The target is a bacterial protein annotated as containing a putative restriction endonuclease domain.

Target sequence: MRTLLEDKEKKVYTYKDYLTTPGDKRYELIEGELIMNPSPVTYHQWISRKIGFELEKFVEKKKLGYVFNAPLDVYFDDTNLLQPDIFFIAINRLGIIAEKNIQGAPDLTIEILSEATAYKDFVKKKKIYAKYGVKEYWIVDPVERTIDLYTLKETAFVPAKSFTKNEIFESVLLHGFTMNLENIFASWK

Starting binder sequence: RRRRRRRRRRGGGGSLMFEIWQVLDRLDDELPDLTKEDMREIYEEAKEYLLYESSEEFIERVRRRYR

In silico complex, binder last:
Amino acid sequence: MRTLLEDKEKKVYTYKDYLTTPGDKRYELIEGELIMNPSPVTYHQWISRKIGFELEKFVEKKKLGYVFNAPLDVYFDDTNLLQPDIFFIAINRLGIIAEKNIQGAPDLTIEILSEATAYKDFVKKKKIYAKYGVKEYWIVDPVERTIDLYTLKETAFVPAKSFTKNEIFESVLLHGFTMNLENIFASWK
Amino acid sequence: RRRRRRRRRRGGGGSLMFEIWQVLDRLDDELPDLTKEDMREIYEEAKEYLLYESSEEFIERVRRRYR
Repeated sequence: MRTLLEDKEKKVYTYKDYLTTPGDKRYELIEGELIMNPSPVTYHQWISRKIGFELEKFVEKKKLGYVFNAPLDVYFDDTNLLQPDIFFIAINRLGIIAEKNIQGAPDLTIEILSEATAYKDFVKKKKIYAKYGVKEYWIVDPVERTIDLYTLKETAFVPAKSFTKNEIFESVLLHGFTMNLENIFASWK
Repeated sequence: RRRRRRRRRRGGGGSLMFEIWQVLDRLDDELPDLTKEDMREIYEEAKEYLLYESSEEFIERVRRRYR
């Protein structure tokens, strides 16, 4: 049996093809392209954990829904299956949470920039999230130590506010949610 | 001041990073054949050049390079 990765003439991959990928690697499907995701570097994982903790604490206390971290498949359509670094699903949308994956757009997605992930792929992911109705999107830059917040207008994200490490982050979607970014971007050293 | 060109002011709460991502979004739409390496190089250039020139000026410079 030939795997999808051995078919050099196929240009557009689907969810069916994704299901045949090797189980010891992690993949995303971005506009029909299979992208292998390497393990994150330590600082990336550190920031992800700190943001996830602050979100979980707030969301659980207020009973707003559920927070997840990668790896976990989010299925958008036959050519788009992504794994956001962190995402939130509102309590009234629990129906998209299936046993093996998420079946549709979360309410909030968060991506943390990585040297390993191409900027072209980040651009595509941002457009996909907006197209499918993600209401709020954060781009976290570990090098510049910023978080850029976007909100959805129709099918496109519009900039709302950029936060630097010396500021208190505020979500638009999650009213009252804040994070001290100096604390978030502080390293273990 | 050692350069002839002054750094641009950022108006209205905008950040350099918002401007960079907007530029990359437009270039992905307008020049779909840009490679992943092209986009990485453009990102790095934007961090420097958008301090001194507008998004429109930068985009036109890139468009000329890849035509």

The target's site spans a helix rich in lysine, including Tyr119 to Lys127, and neighbouring strands and loops bearing acidic residues such as Glu33, Glu144 and Asp148. The 67-residue binder meets it with two helices and their connecting loop. Every structure here, and every gain, loss or lack of change, is a computational estimate rather than a measurement.

Each variant is built on the baseline, the best design so far. Swapped residues belong to the binder, and the partners they touch to the target.

## Variant 1: Polar contacts

Asparagine goes in place of Ser15, which hydrogen-bonds to Ser162, and of Lys47, which pairs with Glu144. Tyrosine replaces Asp25, the salt-bridge partner of Lys126, and histidine replaces Pro32, whose backbone bonds to Lys120.

Binding is predicted to weaken sharply. No reliable pose emerges; removing charges that complement the target may contribute.

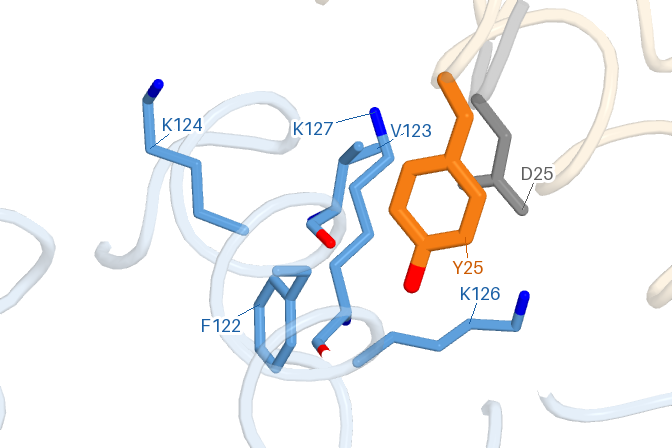
Tyrosine in place of Asp25, overlaid on the baseline pose near Lys126 and Lys127, with old side chains gray, new ones orange and target residues blue. Throughout, dashed lines are the polar contacts of just the one model drawn; a bond that most other predictions lack is treated as absent in the text.

## Variant 2: The first helix and loop

This variant has lysine in place of Met17, which grazes Glu144, and leucine in place of Asp25, beside Lys126. Glutamate replaces Asp28, paired with Lys120 and Lys127, and methionine replaces Leu34, backbone-bonded to Lys120.

These swaps too are predicted to weaken binding greatly. The binder's placement is uncertain, though losing Asp25 is common to both variants so far.

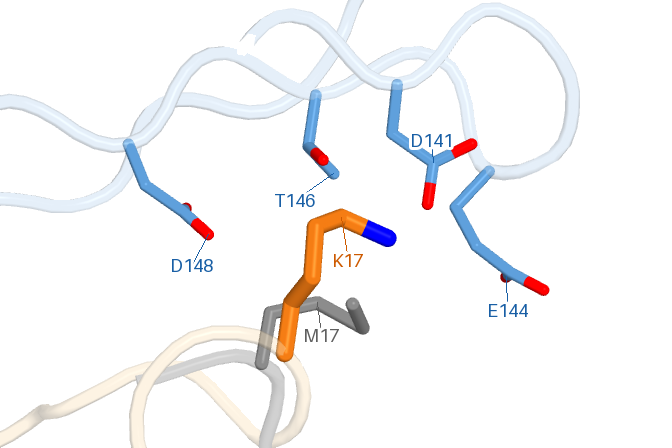
Lysine in place of Met17, overlaid on the baseline pose near Asp141, Glu144 and Asp148.

## Variant 3: Both helices

Lysine goes in place of Gly13, which has no steady partner, and leucine in place of Phe18, which lies against the strands around Pro159. Arginine replaces Lys36, paired with Glu33 and Asp121, and tyrosine replaces Glu44, which brushes Tyr119.

The combination is predicted to strengthen binding and becomes the baseline. Lys13 forms a salt bridge with Glu144, Tyr44 hydrogen-bonds to Tyr119, Leu18 covers a smaller patch, and Arg36 keeps the acidic partners. The added polar contacts may help, but no swap is isolated.

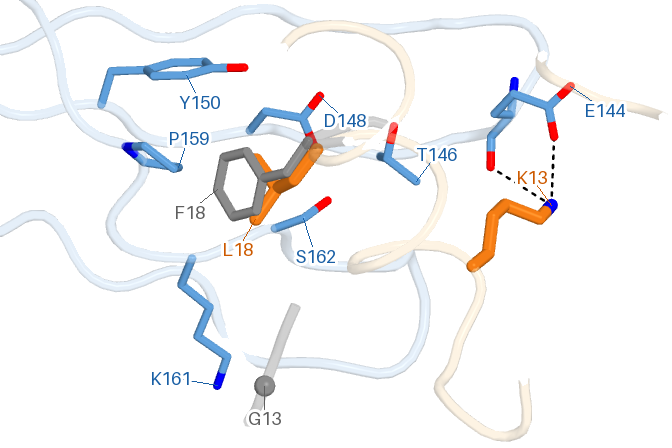
Leucine in place of Phe18 and lysine in place of Gly13, with Glu144, Thr146, Asp148 and Pro159.

## Variant 4: Positions 24 and 32

Isoleucine goes in place of Leu24, lightly touching Tyr119 and Val123, and glutamate in place of Pro32, backbone-bonded to Lys120.

A large weakening of binding is predicted, with no dependable pose. The modest original contacts do not explain it; the binder's own shape may depend on these residues.

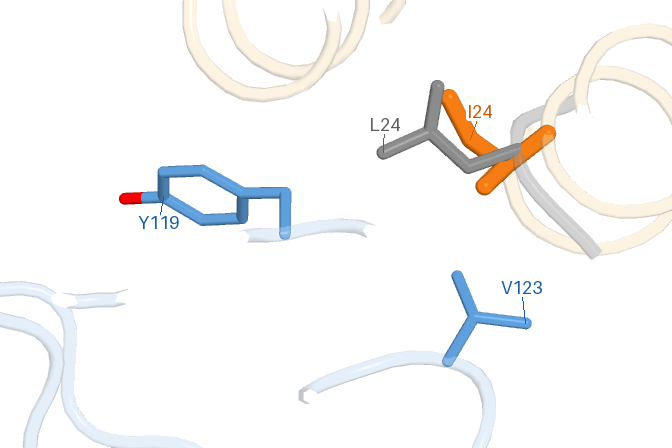
Isoleucine in place of Leu24, near Tyr119 and Val123.

## Variant 5: Positions 14 and 25

Threonine goes in place of Gly14, backbone-bonded to Ser162, and phenylalanine in place of Asp25, which engages Lys126 and Lys127.

The pair is predicted to weaken binding severely. Thr14 rests against Ser162 to Thr164, and Phe25 against Val123, Lys126 and Tyr150. The new packing apparently cannot repay the lost salt bridge and hydrogen bonds.

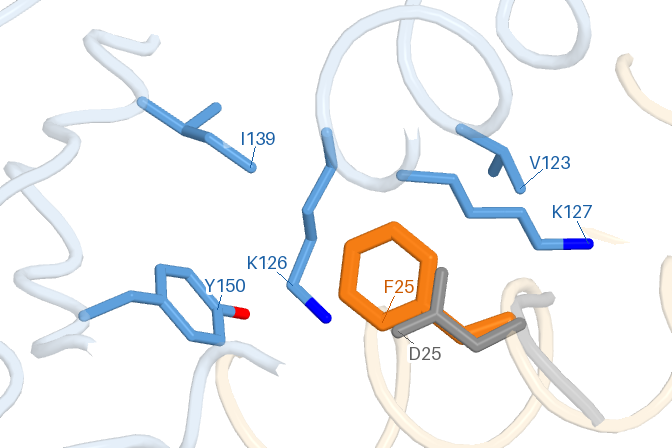
Phenylalanine in place of Asp25, with Val123, Lys126, Lys127 and Tyr150.

## Variant 6: Size and charge

Tyrosine goes in place of Leu18, against Pro159, and valine in place of Leu34, backbone-bonded to Lys120. Isoleucine replaces Tyr43, which touches Tyr119 and hydrogen-bonds to Asp141, and glutamate replaces Lys47, paired with Glu144.

Predicted binding weakens drastically. The model finds no settled arrangement, and repulsion between the binder's Glu47 and the target's Glu144 is one plausible cause.

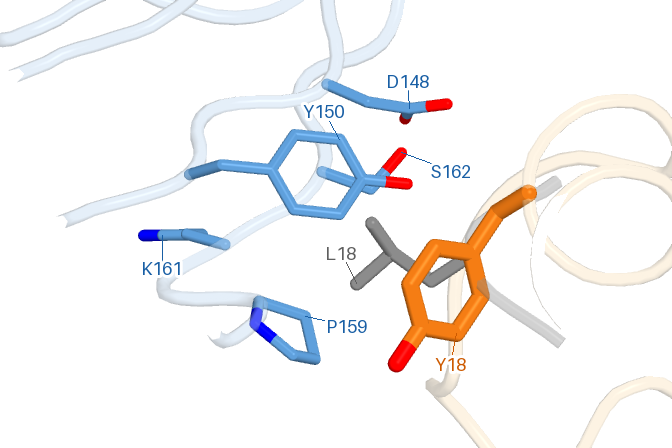
Tyrosine in place of Leu18, with Asp148, Tyr150, Pro159 and Lys161.

## Variant 7: Positions 43 and 47

Phenylalanine in place of Tyr43 removes the hydroxyl facing Asp141, while threonine in place of Lys47 removes the charge facing Glu144.

The variant is predicted to weaken binding. Phe43 still lies on Tyr119 but loses the hydrogen bond, and Thr47 has no lasting contact. Together these losses probably loosen the hold on this acidic patch.

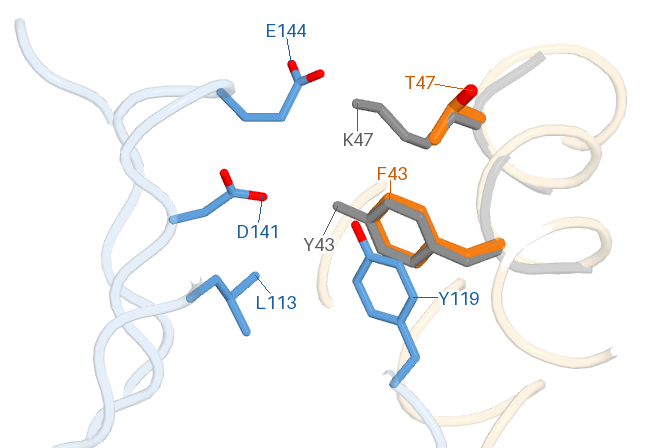
Phenylalanine in place of Tyr43 and threonine in place of Lys47, with Tyr119, Asp141 and Glu144.

## Variant 8: Tyrosines along the first helix

Tyrosine goes in place of Gly14, beside Ser162, and of Asp25 and Asp28, which pair with the target's helical lysines. Valine replaces Met39, resting on Lys120.

The prediction is much weaker binding. Without a credible pose the cause is unresolved, although positions 14 and 25 both change, as in variant 5.

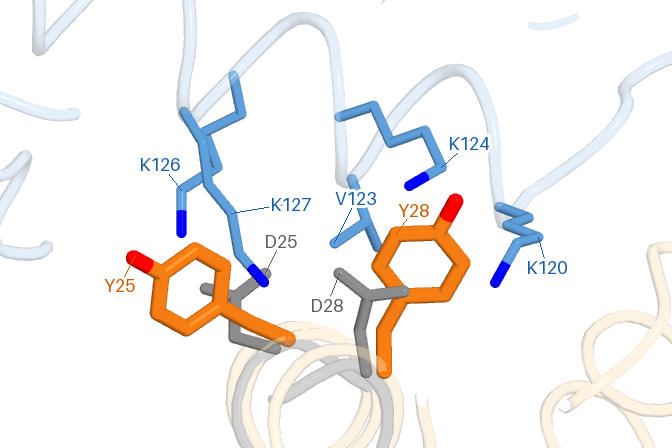
Tyrosines in place of Asp25 and Asp28, overlaid on the baseline pose near Lys120, Lys126 and Lys127.

## Variant 9: Positions 36 and 43

Alanine goes in place of Arg36, which bridges to Glu33 and Asp121, and phenylalanine again in place of Tyr43, bonded to Asp141.

Binding is predicted to weaken greatly. Ala36 only skims Ala118 and Lys120, while Phe43 stays on Tyr119. Since Phe43 also appears in the milder variant 7, the missing salt bridges at position 36 are the likelier cause.

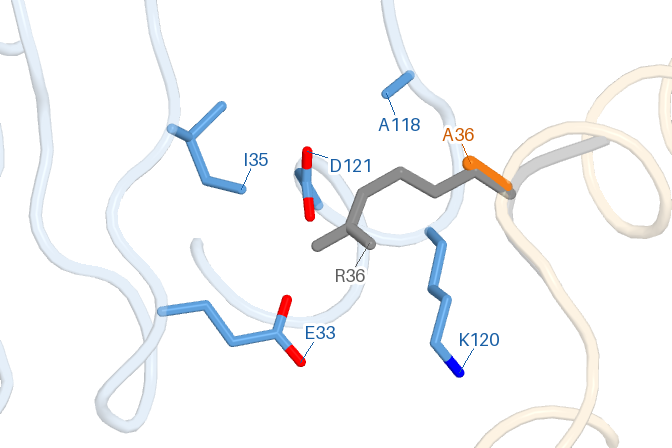
Alanine in place of Arg36, with Glu33, Ala118, Lys120 and Asp121.

## Variant 10: Positions 28 and 40

Tyrosine goes in place of Asp28, paired with Lys120 and Lys127. Aspartate replaces Arg40, which touches Tyr119 and bonds to the backbone of Glu115.

This pair is predicted to strengthen binding, and the baseline adopts both swaps. Tyr28 lies along Lys120, Val123, Lys124 and Lys127 and hydrogen-bonds to Glu31. Asp40 packs against Ala118 and Tyr119, bonding to the latter's backbone. Lysine's hydrocarbon stem can support a ring, and aspartate suits the start of a helix, so either swap may outweigh the polar contacts lost.

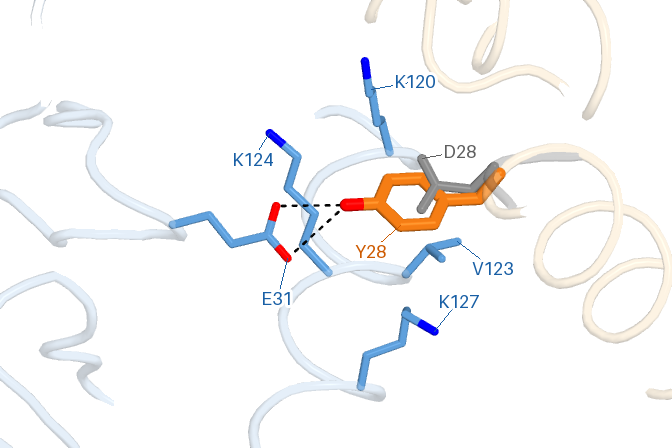
Tyrosine in place of Asp28, with Glu31, Lys120, Val123, Lys124 and Lys127.

## Variant 11: Around the loop

Leucine goes in place of Gly14, beside Ser162, and glutamate in place of Tyr28, on the lysine stems. Tryptophan replaces Pro32, now only grazing Lys120, and proline replaces Asp40, bonded to Tyr119.

The swaps are predicted to weaken binding heavily, leaving no trustworthy pose. The ring at position 28 is gone, and proline may also distort the binder's second helix.

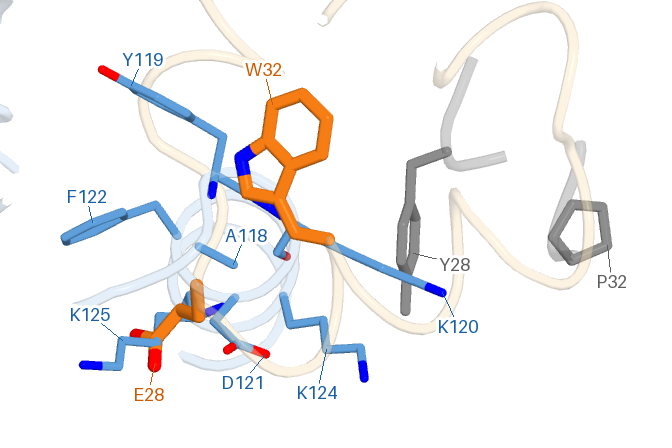
Glutamate in place of Tyr28 and tryptophan in place of Pro32, overlaid on the baseline pose near Lys120 and Lys124.

## Variant 12: Rings across the interface

Asparagine goes in place of Lys13, paired with Glu144, and histidine in place of Leu18, against Pro159. Tyrosine replaces Asp29, paired with Lys127, and phenylalanine replaces Asp40, bonded to Tyr119.

Far weaker binding is predicted. The complex is too uncertain to read, but neither new ring at 29 or 40 offers the charge of the aspartate it displaces.

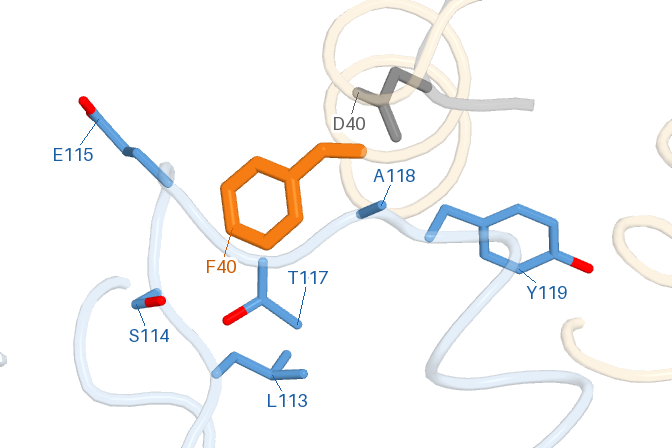
Phenylalanine in place of Asp40, with Glu115, Ala118 and Tyr119.

## Variant 13: Positions 13, 28, 36 and 39

Arginine goes in place of Lys13, beside Glu144, and glutamine in place of Tyr28, on the lysine stems. Glutamate replaces Arg36, paired with Glu33 and Asp121, and serine replaces Met39, on Lys120.

This set is predicted to weaken binding sharply. No convincing pose results; the binder's Glu36 would face acidic residues, making repulsion a likely contributor.

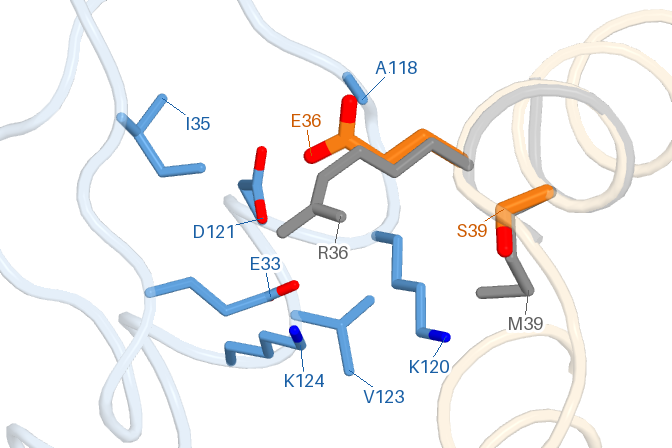
Glutamate in place of Arg36 and serine in place of Met39, overlaid on the baseline pose near Glu33, Lys120 and Asp121.

## Variant 14: Positions 18, 29, 36 and 40

Phenylalanine returns in place of Leu18, against Pro159, and lysine in place of Arg36, beside Glu33 and Asp121. Arginine replaces Asp29, paired with Lys127, and valine replaces Asp40, bonded to Tyr119.

Predicted binding weakens greatly, and the placement is unreliable. The restored residues both fit the starting interface, so suspicion falls on Arg29, facing a like charge, and Val40.

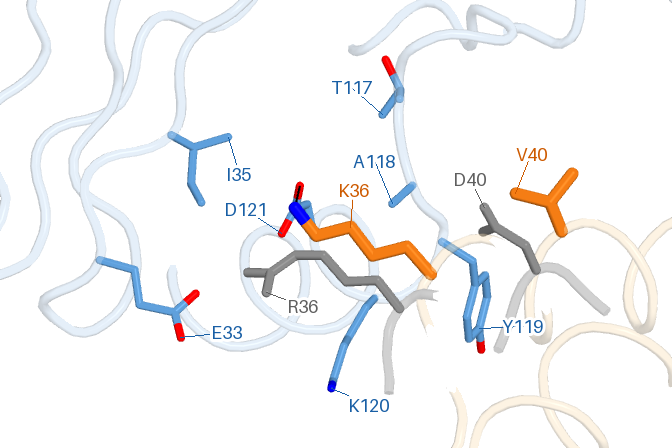
Lysine in place of Arg36 and valine in place of Asp40, with Glu33, Tyr119 and Asp121.

## Variant 15: Neutral polar side chains

Asparagine goes in place of Asp29, paired with Lys127, and tyrosine in place of Arg36, paired with Glu33 and Asp121.

The swaps are predicted to weaken binding. Asn29 hydrogen-bonds to Lys127, and Tyr36 to Glu33, Asp121 and Lys124. The old partners remain, suggesting that neutral hydrogen bonds only partly stand in for salt bridges.

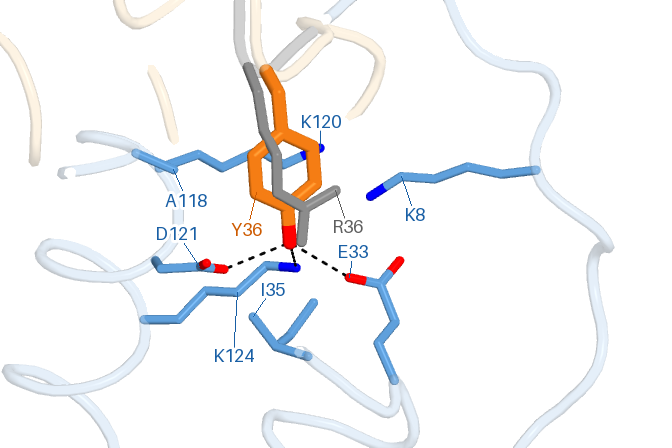
Tyrosine in place of Arg36, with Glu33, Asp121 and Lys124.

## Variant 16: Interface and third helix

Arginine goes in place of Lys13, paired with Glu144, and phenylalanine in place of Met39, on Lys120. Proline replaces Ser55 and alanine replaces Val62, neither in steady contact with the target.

Predicted binding is essentially unchanged, and the baseline stays. Phe39 keeps the packing on Lys120, while Arg13 has no steady partner, so the contacts at position 13 appear dispensable here.

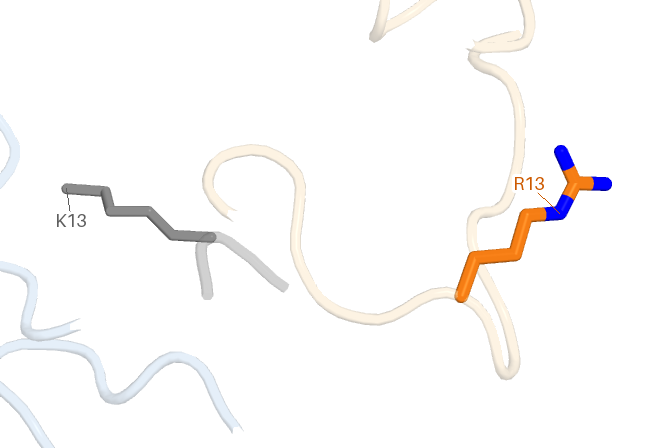
Arginine in place of Lys13, with the baseline binder overlaid on the new pose and no target residue close enough to draw.

## Variant 17: Positions 21, 22, 35 and 40

Asparagine goes in place of Trp21, nestled among Leu113, Tyr119, Phe122, Val123 and Ile139. Methionine replaces Gln22, which lacks a steady partner; glutamate replaces Thr35, grazing Lys120; and alanine replaces Asp40, bonded to Tyr119.

Binding is predicted to weaken severely, with no clear pose. A small polar residue would leave the hydrophobic pocket unfilled, though losing Asp40 may also matter.

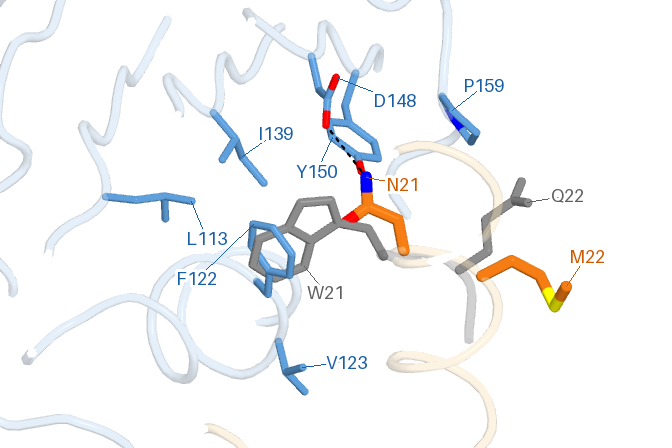
Asparagine in place of Trp21 and methionine in place of Gln22, with Leu113, Phe122, Val123 and Ile139.

## Variant 18: Positions 28 and 36

Histidine goes in place of Tyr28, which covers the lysine stems and bonds to Glu31, and lysine in place of Arg36, paired with Glu33 and Asp121.

The variant is predicted to leave binding about the same and is not carried forward. His28 keeps the packing without the Glu31 bond, Lys36 keeps the salt bridges, and the binder's Tyr43 loses its bond to Asp141. Ring packing and positive charge seem to matter more than these hydrogen bonds.

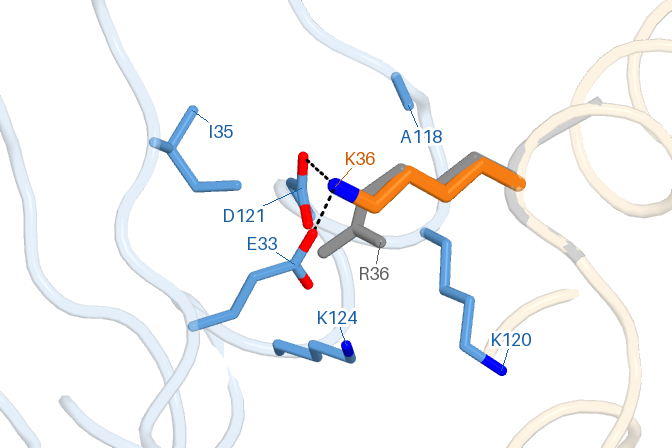
Lysine in place of Arg36, with Glu33, Lys120, Asp121 and Lys124.

## What the predictions favor

The best design is variant 10, predicted to bind more strongly than the start through a confidently modelled interface. It carries Lys13, Leu18, Tyr28, Arg36, Asp40 and Tyr44.

Final binder sequence: RRRRRRRRRRGGKGSLMLEIWQVLDRLYDELPDLTREDMDEIYYEAKEYLLYESSEEFIERVRRRYR

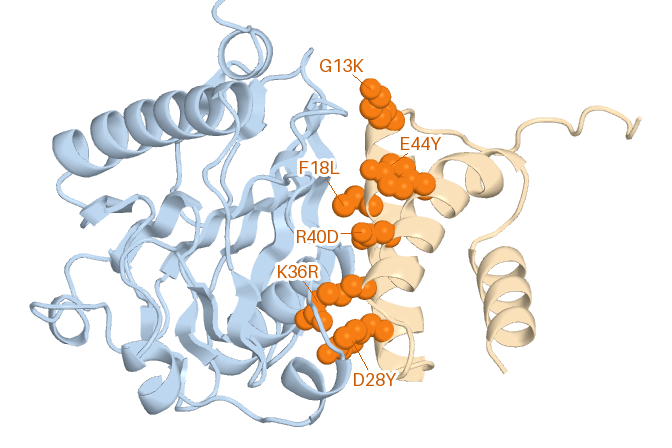
The final complex, with the target pale blue, the binder pale orange and side chains that differ from the start as orange spheres.

The predictions favor a large hydrophobic anchor, the binder's Trp21, in the pocket around the target's Phe122 and Ile139, with complementary charges around it. Binder positions 25 and 29 suit aspartates facing Lys126 and Lys127. Position 36 suits arginine or lysine facing Glu33 and Asp121, and position 47 a lysine facing Glu144.

Along the target's helix, the models favor tyrosine or histidine at binder position 28, methionine or phenylalanine at 39, aspartate at 40, and tyrosines at 43 and 44 against Tyr119. Leucine at 18 covers the strands, while position 13 appears more forgiving.

Because swaps always come in groups, these preferences remain inferences. The predictions argue against removing or reversing the paired charges at 25, 29, 36 and 47, shrinking Trp21, enlarging Gly14, or altering the loop at Pro32 and Leu34.